User: The target is a bacterial cyclic nucleotide-binding domain-containing protein.

Target sequence: MQNIEILREVELFRSLNNQELLKLSRICQKVAYKAEEVIFRTGEPGDALYVIGKGEVLVIKPGDKEGEPDEVMNELGVGEIFGEMALFENLPRSATIKSKTDCTLLRIPREYFERLLKEDKMLALKVYQAVNIVLCHRLRDTTERLAIANRIIRATSRGQR

Starting minibinder sequence: QELSSDEEEEEEKRFKKMAEKILEKMEFEEKIIQKLIRKLKKNNNNDDDDDIIEYLESLLKLLRFVMRRIKKFLKEN

Folding the sequences together gives this model.
């Protein structure tokens, strides 16, 4: 599968036209991982964003306290992205990412992406709009989960009375 | 194709309008996230909500970064 075809599947880039996708594809690096390989760890410098072209990865929260086990927080598949914080700020990785299956990824180096966004402000604005849409979805999911959890707690308490 | 002077002005107006609209939405989302974090911190008597608070704070950081970049575009024009 060509890089541009993989990029078309990414929600973050869906509003980009063919010329904009072509610019983006030129800065991508195709990389492969075998199942159960660590792609990056919490605390490492955030130097790239990754797009999943094939396979699945696990988002892992490391244990905060001595002896506390790592926790799988999420699973990501084809067309999804991870490590996106590195594209927008120079922040340490906030999670550990490990391949679940054999994976083919597109790696987008932060410095190349930053340069592209500075050079093409309409492309940058489209990307920023898509980030806001993703954030809204994540916020909505979080609030729905909190509302469901609160309803279950209240129902259980009432049933025990 | 080269754009006329009038076409360039219209494109810049569309860019600014789009950027301002996106910023308004992001400012609204910022307020929602802040309010939710404050609510969770006020009612949090255990560690269970710490993961959710940490996640919401990460969303807020990303949102604020993007807002700063959009504001910078508007300031330069």
């Amino acid at each position: 599968m060509q890089n541009i075809e993989i990029l078309r599947e990414v929600e973050l880039f869906r509003s980009l036209n063919n010329q904009e996708l072509l610019k983006l594809s030129r800065i991508c690096q195709k990389v492969a991982y075998k199942a159960e390989e660590v792609i990056f760890r919490t605390g490492e410098p955030g130097d790239a964003l990754y797009v999943i072209g094939k396979g699945e990865v696990l988002v892992i929260k490391p244990g905060d306290k001595e002896g506390e086990p790592d926790e799988v927080m999420n699973e990501l598949g084809v067309g999804e992205i991870f490590g996106e914080m590195a594209l927008f700020e120079n922040l340490p990785r906030s999670a550990t990412i490990k391949s679940k299956t054999d994976c083919t990824l597109l790696r987008i180096p932060r410095e190349y992406f930053e340069r592209l966004l500075k050079e093409d402000k309409m492309l940058a604005l489209k990307v920023y709009q898509a980030v806001n849409i993703v954030l809204c979805h994540r916020l909505r999911d979080t609030t729905e989960r909190l509302a469901i959890a609160n309803r279950i707690i209240r129902a259980t308490s009432r049933g025990q009375r | 194709q080269e754009l006329s002077s009038d076409e360039e002005e219209e494109e810049e107006k569309r860019f600014k309008k789009m950027a301002e609209k996106i910023l308004e939405k992001m400012e609204f989302e910022e307020k929602i996230i802040q309010k939710l974090i404050r609510k969770l911190k006020k009612n949090n008597n255990n560690d269970d909500d710490d993961d959710i608070i940490e996640y919401l704070e990460s969303l807020l950081k990303l949102l604020r970064f993007v807002m700063r970049r959009i504001k910078k575009f508007l300031k330069e024009n």

All structures and effects on binding discussed here are computed predictions, not measurements.

The first mutant changes the binder's V to K at position 66, in its second helix, where valine rests against the target's Y128. Does it outperform the starting design, our baseline?

Advisor: No, it is predicted to underperform by far, and no reliable bound structure emerges. Lysine probably brings a charge into a hydrophobic patch that cannot compensate for burying it.

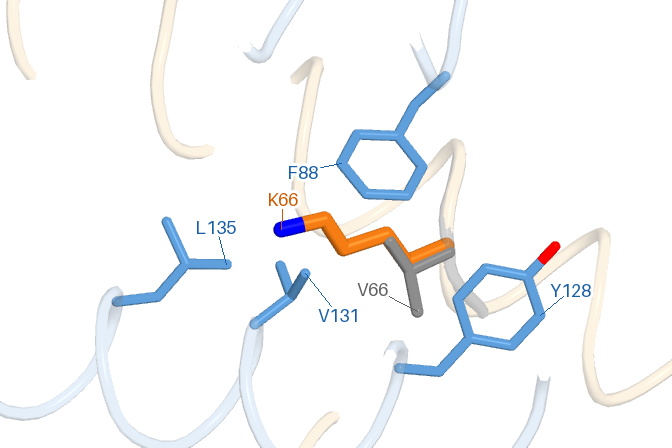
V to K at position 66, overlaid on the baseline's pose, with the old side chain gray, the new one orange and the target's F88, Y128, V131 and L135 blue. Here and below, any dashes link polar atoms that lie close in one sampled model; only those that persist from model to model count as bonds in the text.

User: Near the end of that helix, F73 touches the target's K121, A124 and Y128. Does F to W at position 73 make the association less stable?

Advisor: Yes, the modelled association is much less stable, with no dependable placement of the binder. The larger indole ring may not fit against the target's helix.

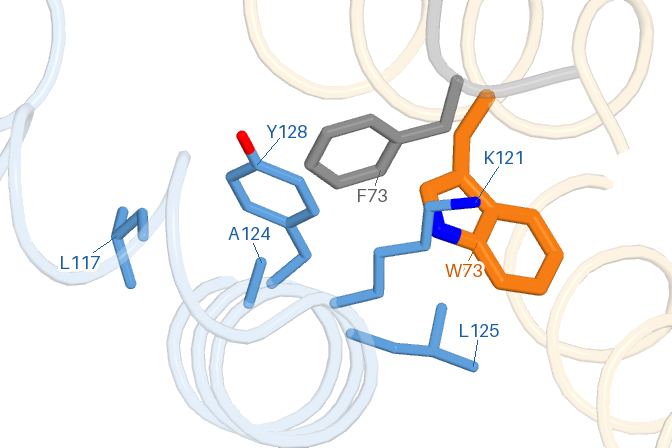
F to W at position 73, with the target's K121, A124, L125 and Y128.

User: In the first helix, F15 lies against the target's K121, M122 and L125. Is my colleague right that F to Y at position 15 weakens binding?

Advisor: Yes, predicted binding is far weaker. Tyrosine keeps M122 and L125 but loses K121. The binder's I22 and I70 leave L125, and its F73 trades A124 for L125. The binder's R69 gains a salt bridge to the target's E114, but accommodating the hydroxyl seems to unsettle the hydrophobic cluster.

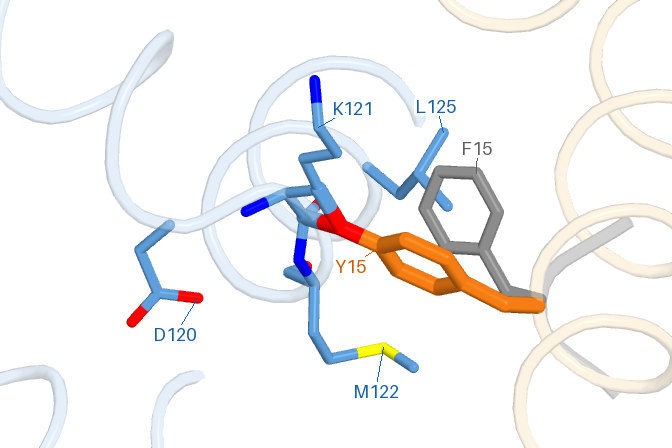
F to Y at position 15, with the target's K121, M122 and L125.

User: L63, in the second helix, contacts the target's L135. Is the mutant with L to F at position 63 worse at binding?

Advisor: Yes, it is predicted to be worse. Phenylalanine reaches C136 as well as L135, and the binder's E29 and L59 pick up the target's L139. However, the binder's Y55 loses R138 and its L62 loses V131, suggesting that the ring displaces neighboring packing.

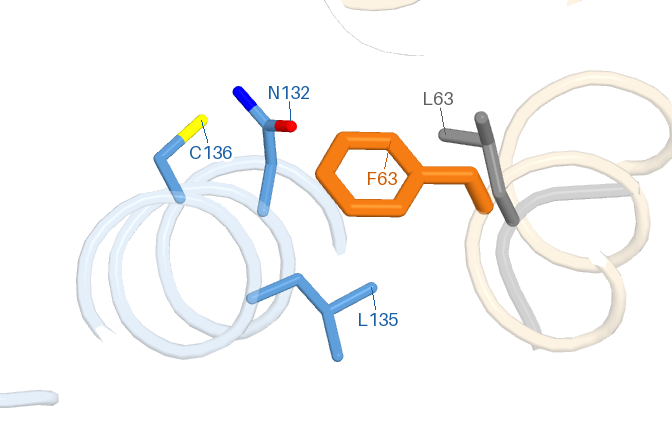
L to F at position 63, with the target's N132, L135 and C136.

User: Earlier in that helix, Y55 lies along the target's R138. Would Y to F at position 55 bind less well?

Advisor: Yes, less well, according to the prediction. The ring still meets R138, so the contacts do not explain the drop. The hydroxyl may suit this polar neighborhood.

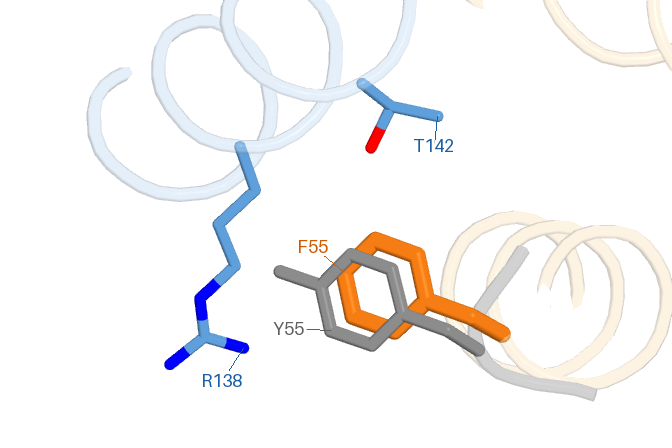
Y to F at position 55, with the target's R138 and T142.

User: The binder's F65, also in the second helix, sits against the target's F88 and E89. Does F to W at position 65 outperform the baseline?

Advisor: No, it falls far short in the prediction, which finds no convincing complex. Tryptophan is plausibly too bulky where the target's helix turns into a loop.

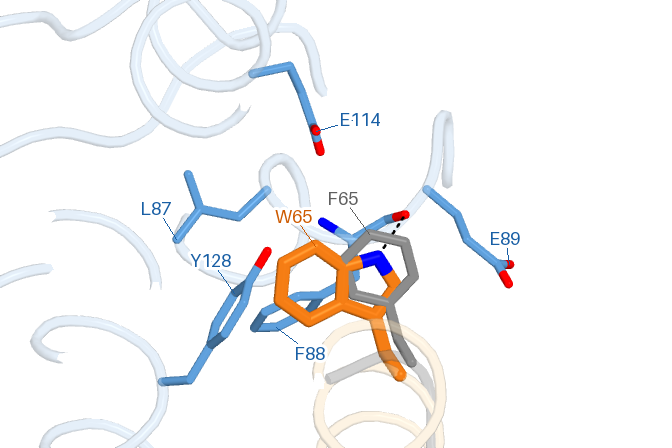
F to W at position 65, with the target's F88, E89 and Y128.

User: E29, in the first helix, touches the target's C136. Does E to M at position 29 destabilize the association?

Advisor: Yes, the computed association is much less stable. Methionine contacts L135 and C136, and the binder's R69 pairs with the target's E114, while its I70 loses L125. A long nonpolar side chain here may shift the binder's seating, though that is uncertain.

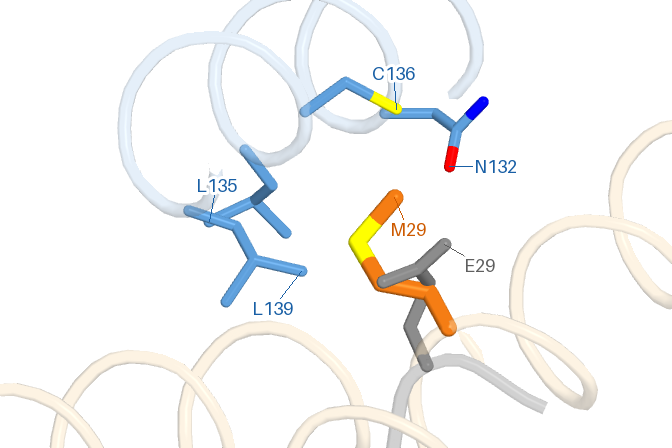
E to M at position 29, with the target's N132, L135, C136 and L139.

User: The second helix's L62 nestles among the target's M85, F88, V131 and L135. My colleague expects poorer binding from L to V at position 62. Is that so?

Advisor: No, it is predicted to bind more strongly, and becomes the baseline. Valine keeps F88 and L135 despite its shorter reach. A compact hydrophobic side chain may let the helix settle more comfortably.

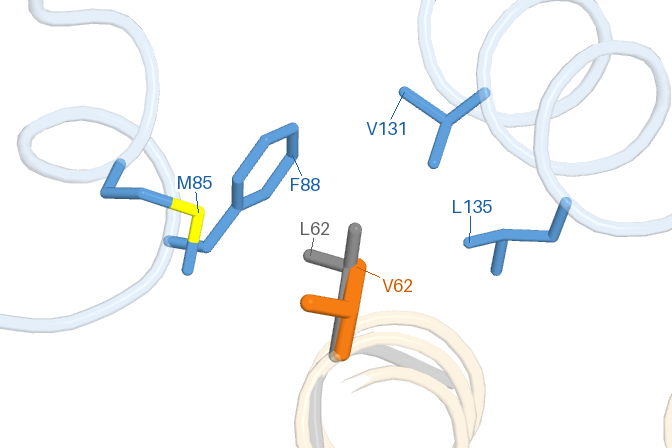
L to V at position 62, with the target's M85, F88, V131 and L135.

User: In this baseline, the binder's E29 only grazes the target's N132, C136 and L139. Is E to T at position 29 worse at binding?

Advisor: No, they are comparable in the prediction, so glutamate stays. Threonine hydrogen-bonds to N132 and touches C136. The binder's M26 gains Y128, and its L59 replaces V62 against the target's L135. The site seems to accept either polar residue more readily than methionine.

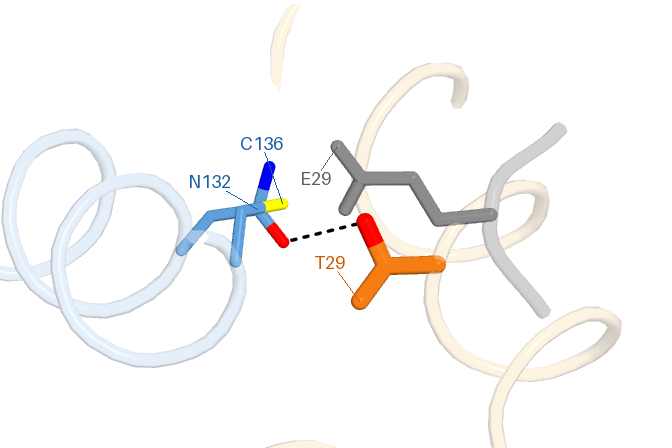
E to T at position 29, with the target's N132 and C136.

User: The binder's V66 now touches the target's F88 and Y128. Would V to M at position 66 bind less well?

Advisor: No, it is expected to bind better, and joins V62 in the baseline. Methionine gives up F88 but spans Y128, V131 and N132. Elsewhere, the binder's M26 reaches Y128, its E29 hydrogen-bonds to N132, and its D51 forms a salt bridge with K61. Methionine is long and flexible like lysine but uncharged, which probably lets it fill this patch.

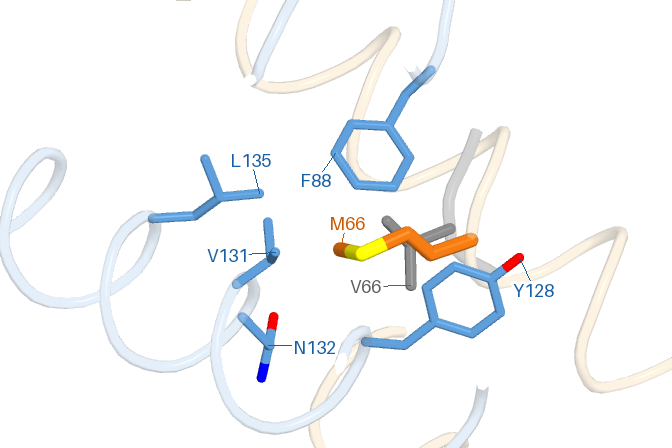
V to M at position 66, with the target's F88, Y128, V131, N132 and L135.

User: With that methionine lying across the target's Y128, V131 and N132, does M to S at position 66 outperform the baseline?

Advisor: No, its predicted binding is far poorer. Serine retains only Y128. Being small and polar, it likely leaves empty the hydrophobic space that valine partly fills and methionine fills better.

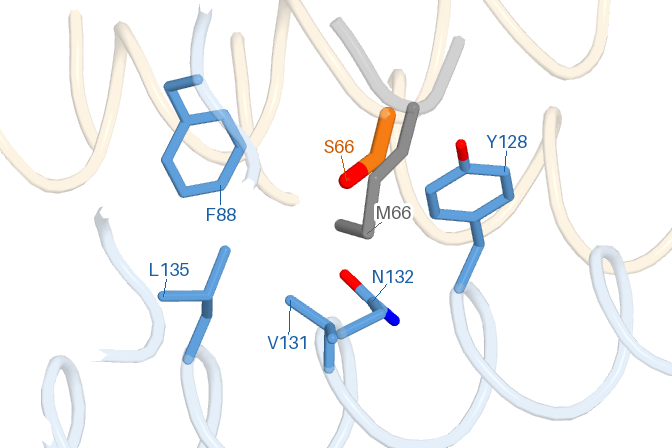
M to S at position 66, with the target's Y128, V131 and N132.

User: I33, in the first helix, contacts the target's L139. Does I to L at position 33 make the association less stable?

Advisor: No, modelled stability is about the same, and isoleucine stays. Leucine also meets L139. The binder's L56 gains the target's T142, while its E29 loses the hydrogen bond to N132. Similar size and hydrophobicity appear to be enough here.

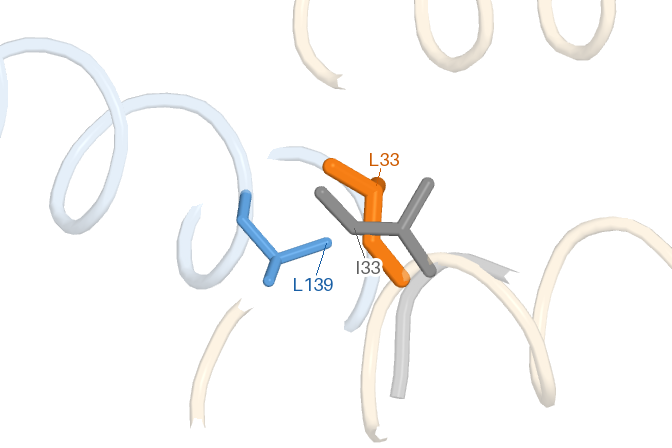
I to L at position 33, with the target's L139.

User: D49, early in the second helix, has no consistent contact with the target. Is my colleague right to expect weaker binding from D to Y at position 49?

Advisor: No, predicted binding is comparable, so the substitution is not kept. Tyrosine reaches the target's L146, but the binder's D51 loses K61 and its V62 loses its contact with M85. The gain at this edge may be offset by those losses.

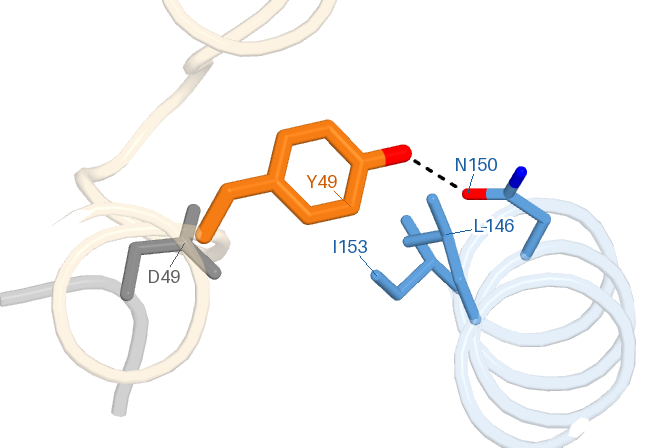
D to Y at position 49, with the target's L146, N150 and I153.

User: Late in the first helix, L40 touches the target's L146. Is L to V at position 40 worse at binding?

Advisor: No, the two are predicted to be comparable, and leucine stays. Valine still reaches L146, although the binder's M18 drops a contact with the target's K126. This peripheral site apparently tolerates a smaller hydrophobic residue.

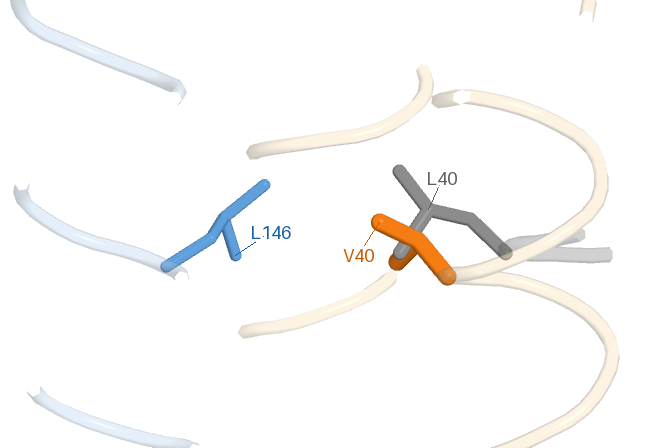
L to V at position 40, with the target's L146.

User: With M66 in place, the binder's E29 hydrogen-bonds to the target's N132 and touches C136. Would E to T at position 29 bind less well in this setting?

Advisor: No, about as well by the prediction, leaving the baseline unchanged. Threonine touches C136 without bonding to N132, and the binder's M18 loses K126. That hydrogen bond therefore seems dispensable.

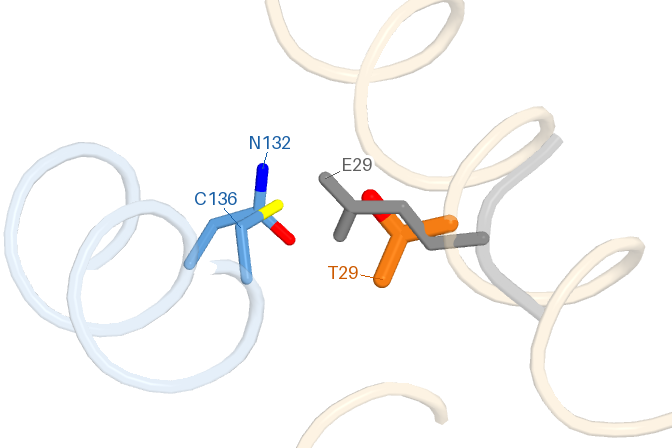
E to T at position 29 in the M66 baseline, with the target's N132 and C136.

User: The first helix's E12 forms a salt bridge with the target's K121. Does E to Q at position 12 outperform the baseline?

Advisor: No, they perform alike in the prediction, so glutamate remains. Glutamine makes no lasting contact with the target. The salt bridge probably contributes little, as is common where water competes for the charges.

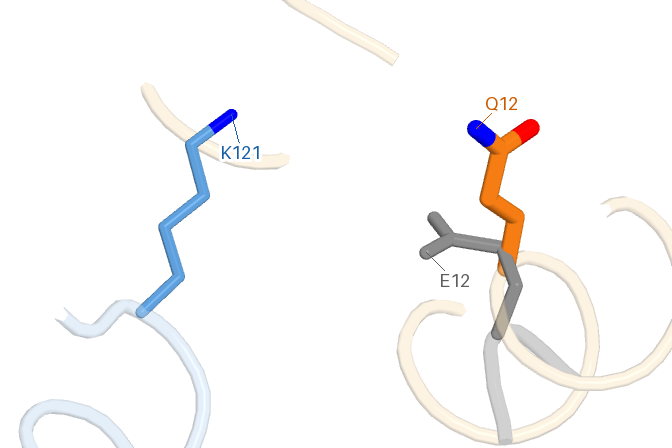
E to Q at position 12, with the target's K121.

User: The binder's F73 currently rests on the target's K121 and A124. Does F to M at position 73 destabilize the association?

Advisor: No, computed stability is similar, and phenylalanine stays. Methionine keeps those partners and adds L125 and Y128. Given the tryptophan result, the site seems to suit a moderately sized hydrophobic group, aromatic or not.

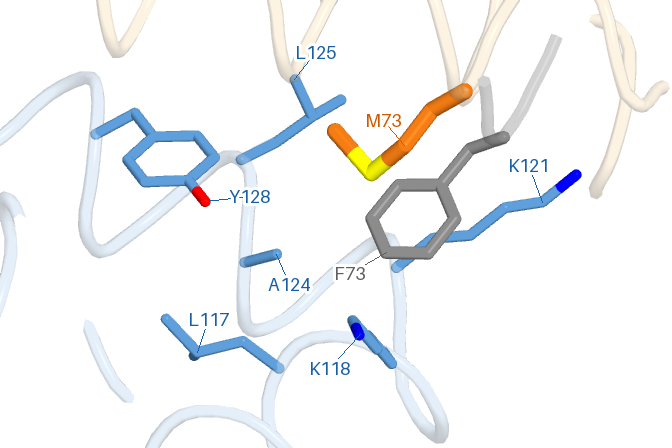
F to M at position 73, with the target's K121, A124, L125 and Y128.

User: A19, in the first helix, sits against the target's L125. My colleague thinks A to V at position 19 binds more poorly. Is that true?

Advisor: Yes, far more poorly in the prediction, which yields no trustworthy binding arrangement. Alanine likely allows a close approach to L125 that valine's extra methyl groups obstruct.

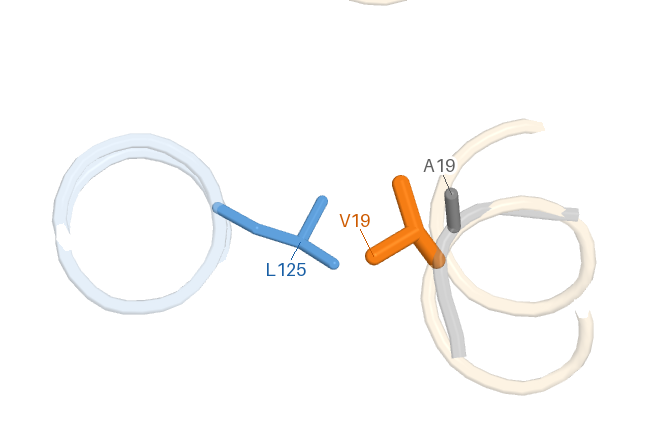
A to V at position 19, overlaid on the baseline's pose, with the target's L125.

User: Which design is best overall?

Advisor: The one with L to V at position 62 and V to M at position 66. It is predicted to bind better than the starting design, with a confidently modelled interface.

Final sequence: QELSSDEEEEEEKRFKKMAEKILEKMEFEEKIIQKLIRKLKKNNNNDDDDDIIEYLESLLKVLRFMMRRIKKFLKEN

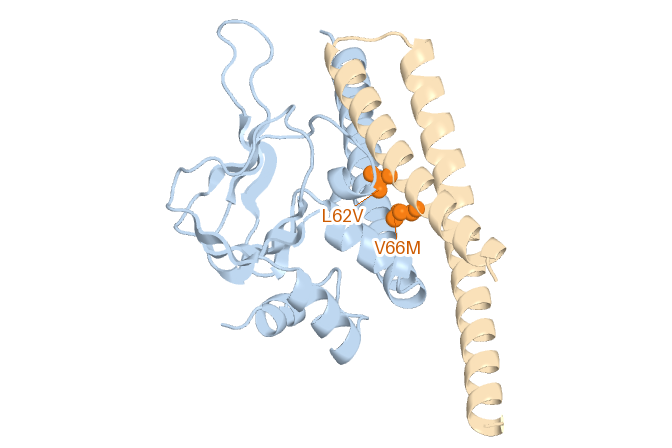
The final complex, with the target pale blue, the binder pale orange and the substituted side chains as orange spheres.

User: What does this target want from a binder?

Advisor: The predictions favor closely fitted hydrophobic packing along the target's helical surface from K121 to L146, and against F88. In the binder's second helix, they favor compact valine at 62 and long, uncharged methionine at 66, with leucine at 63, phenylalanine at 65 and tyrosine at 55. Around the target's L125, they favor the binder having phenylalanine at 15, tiny alanine at 19, and phenylalanine or methionine at 73.

There is more latitude at binder positions 12 and 49, while 29 accepts glutamate or threonine, and 33 and 40 accept similar aliphatic residues.

The predictions disfavor extra bulk at 19, 63, 65 and 73, a charged or small polar residue at 66, methionine at 29, and either adding a hydroxyl at 15 or removing one at 55. Fit appears to matter more than simply touching more of the target.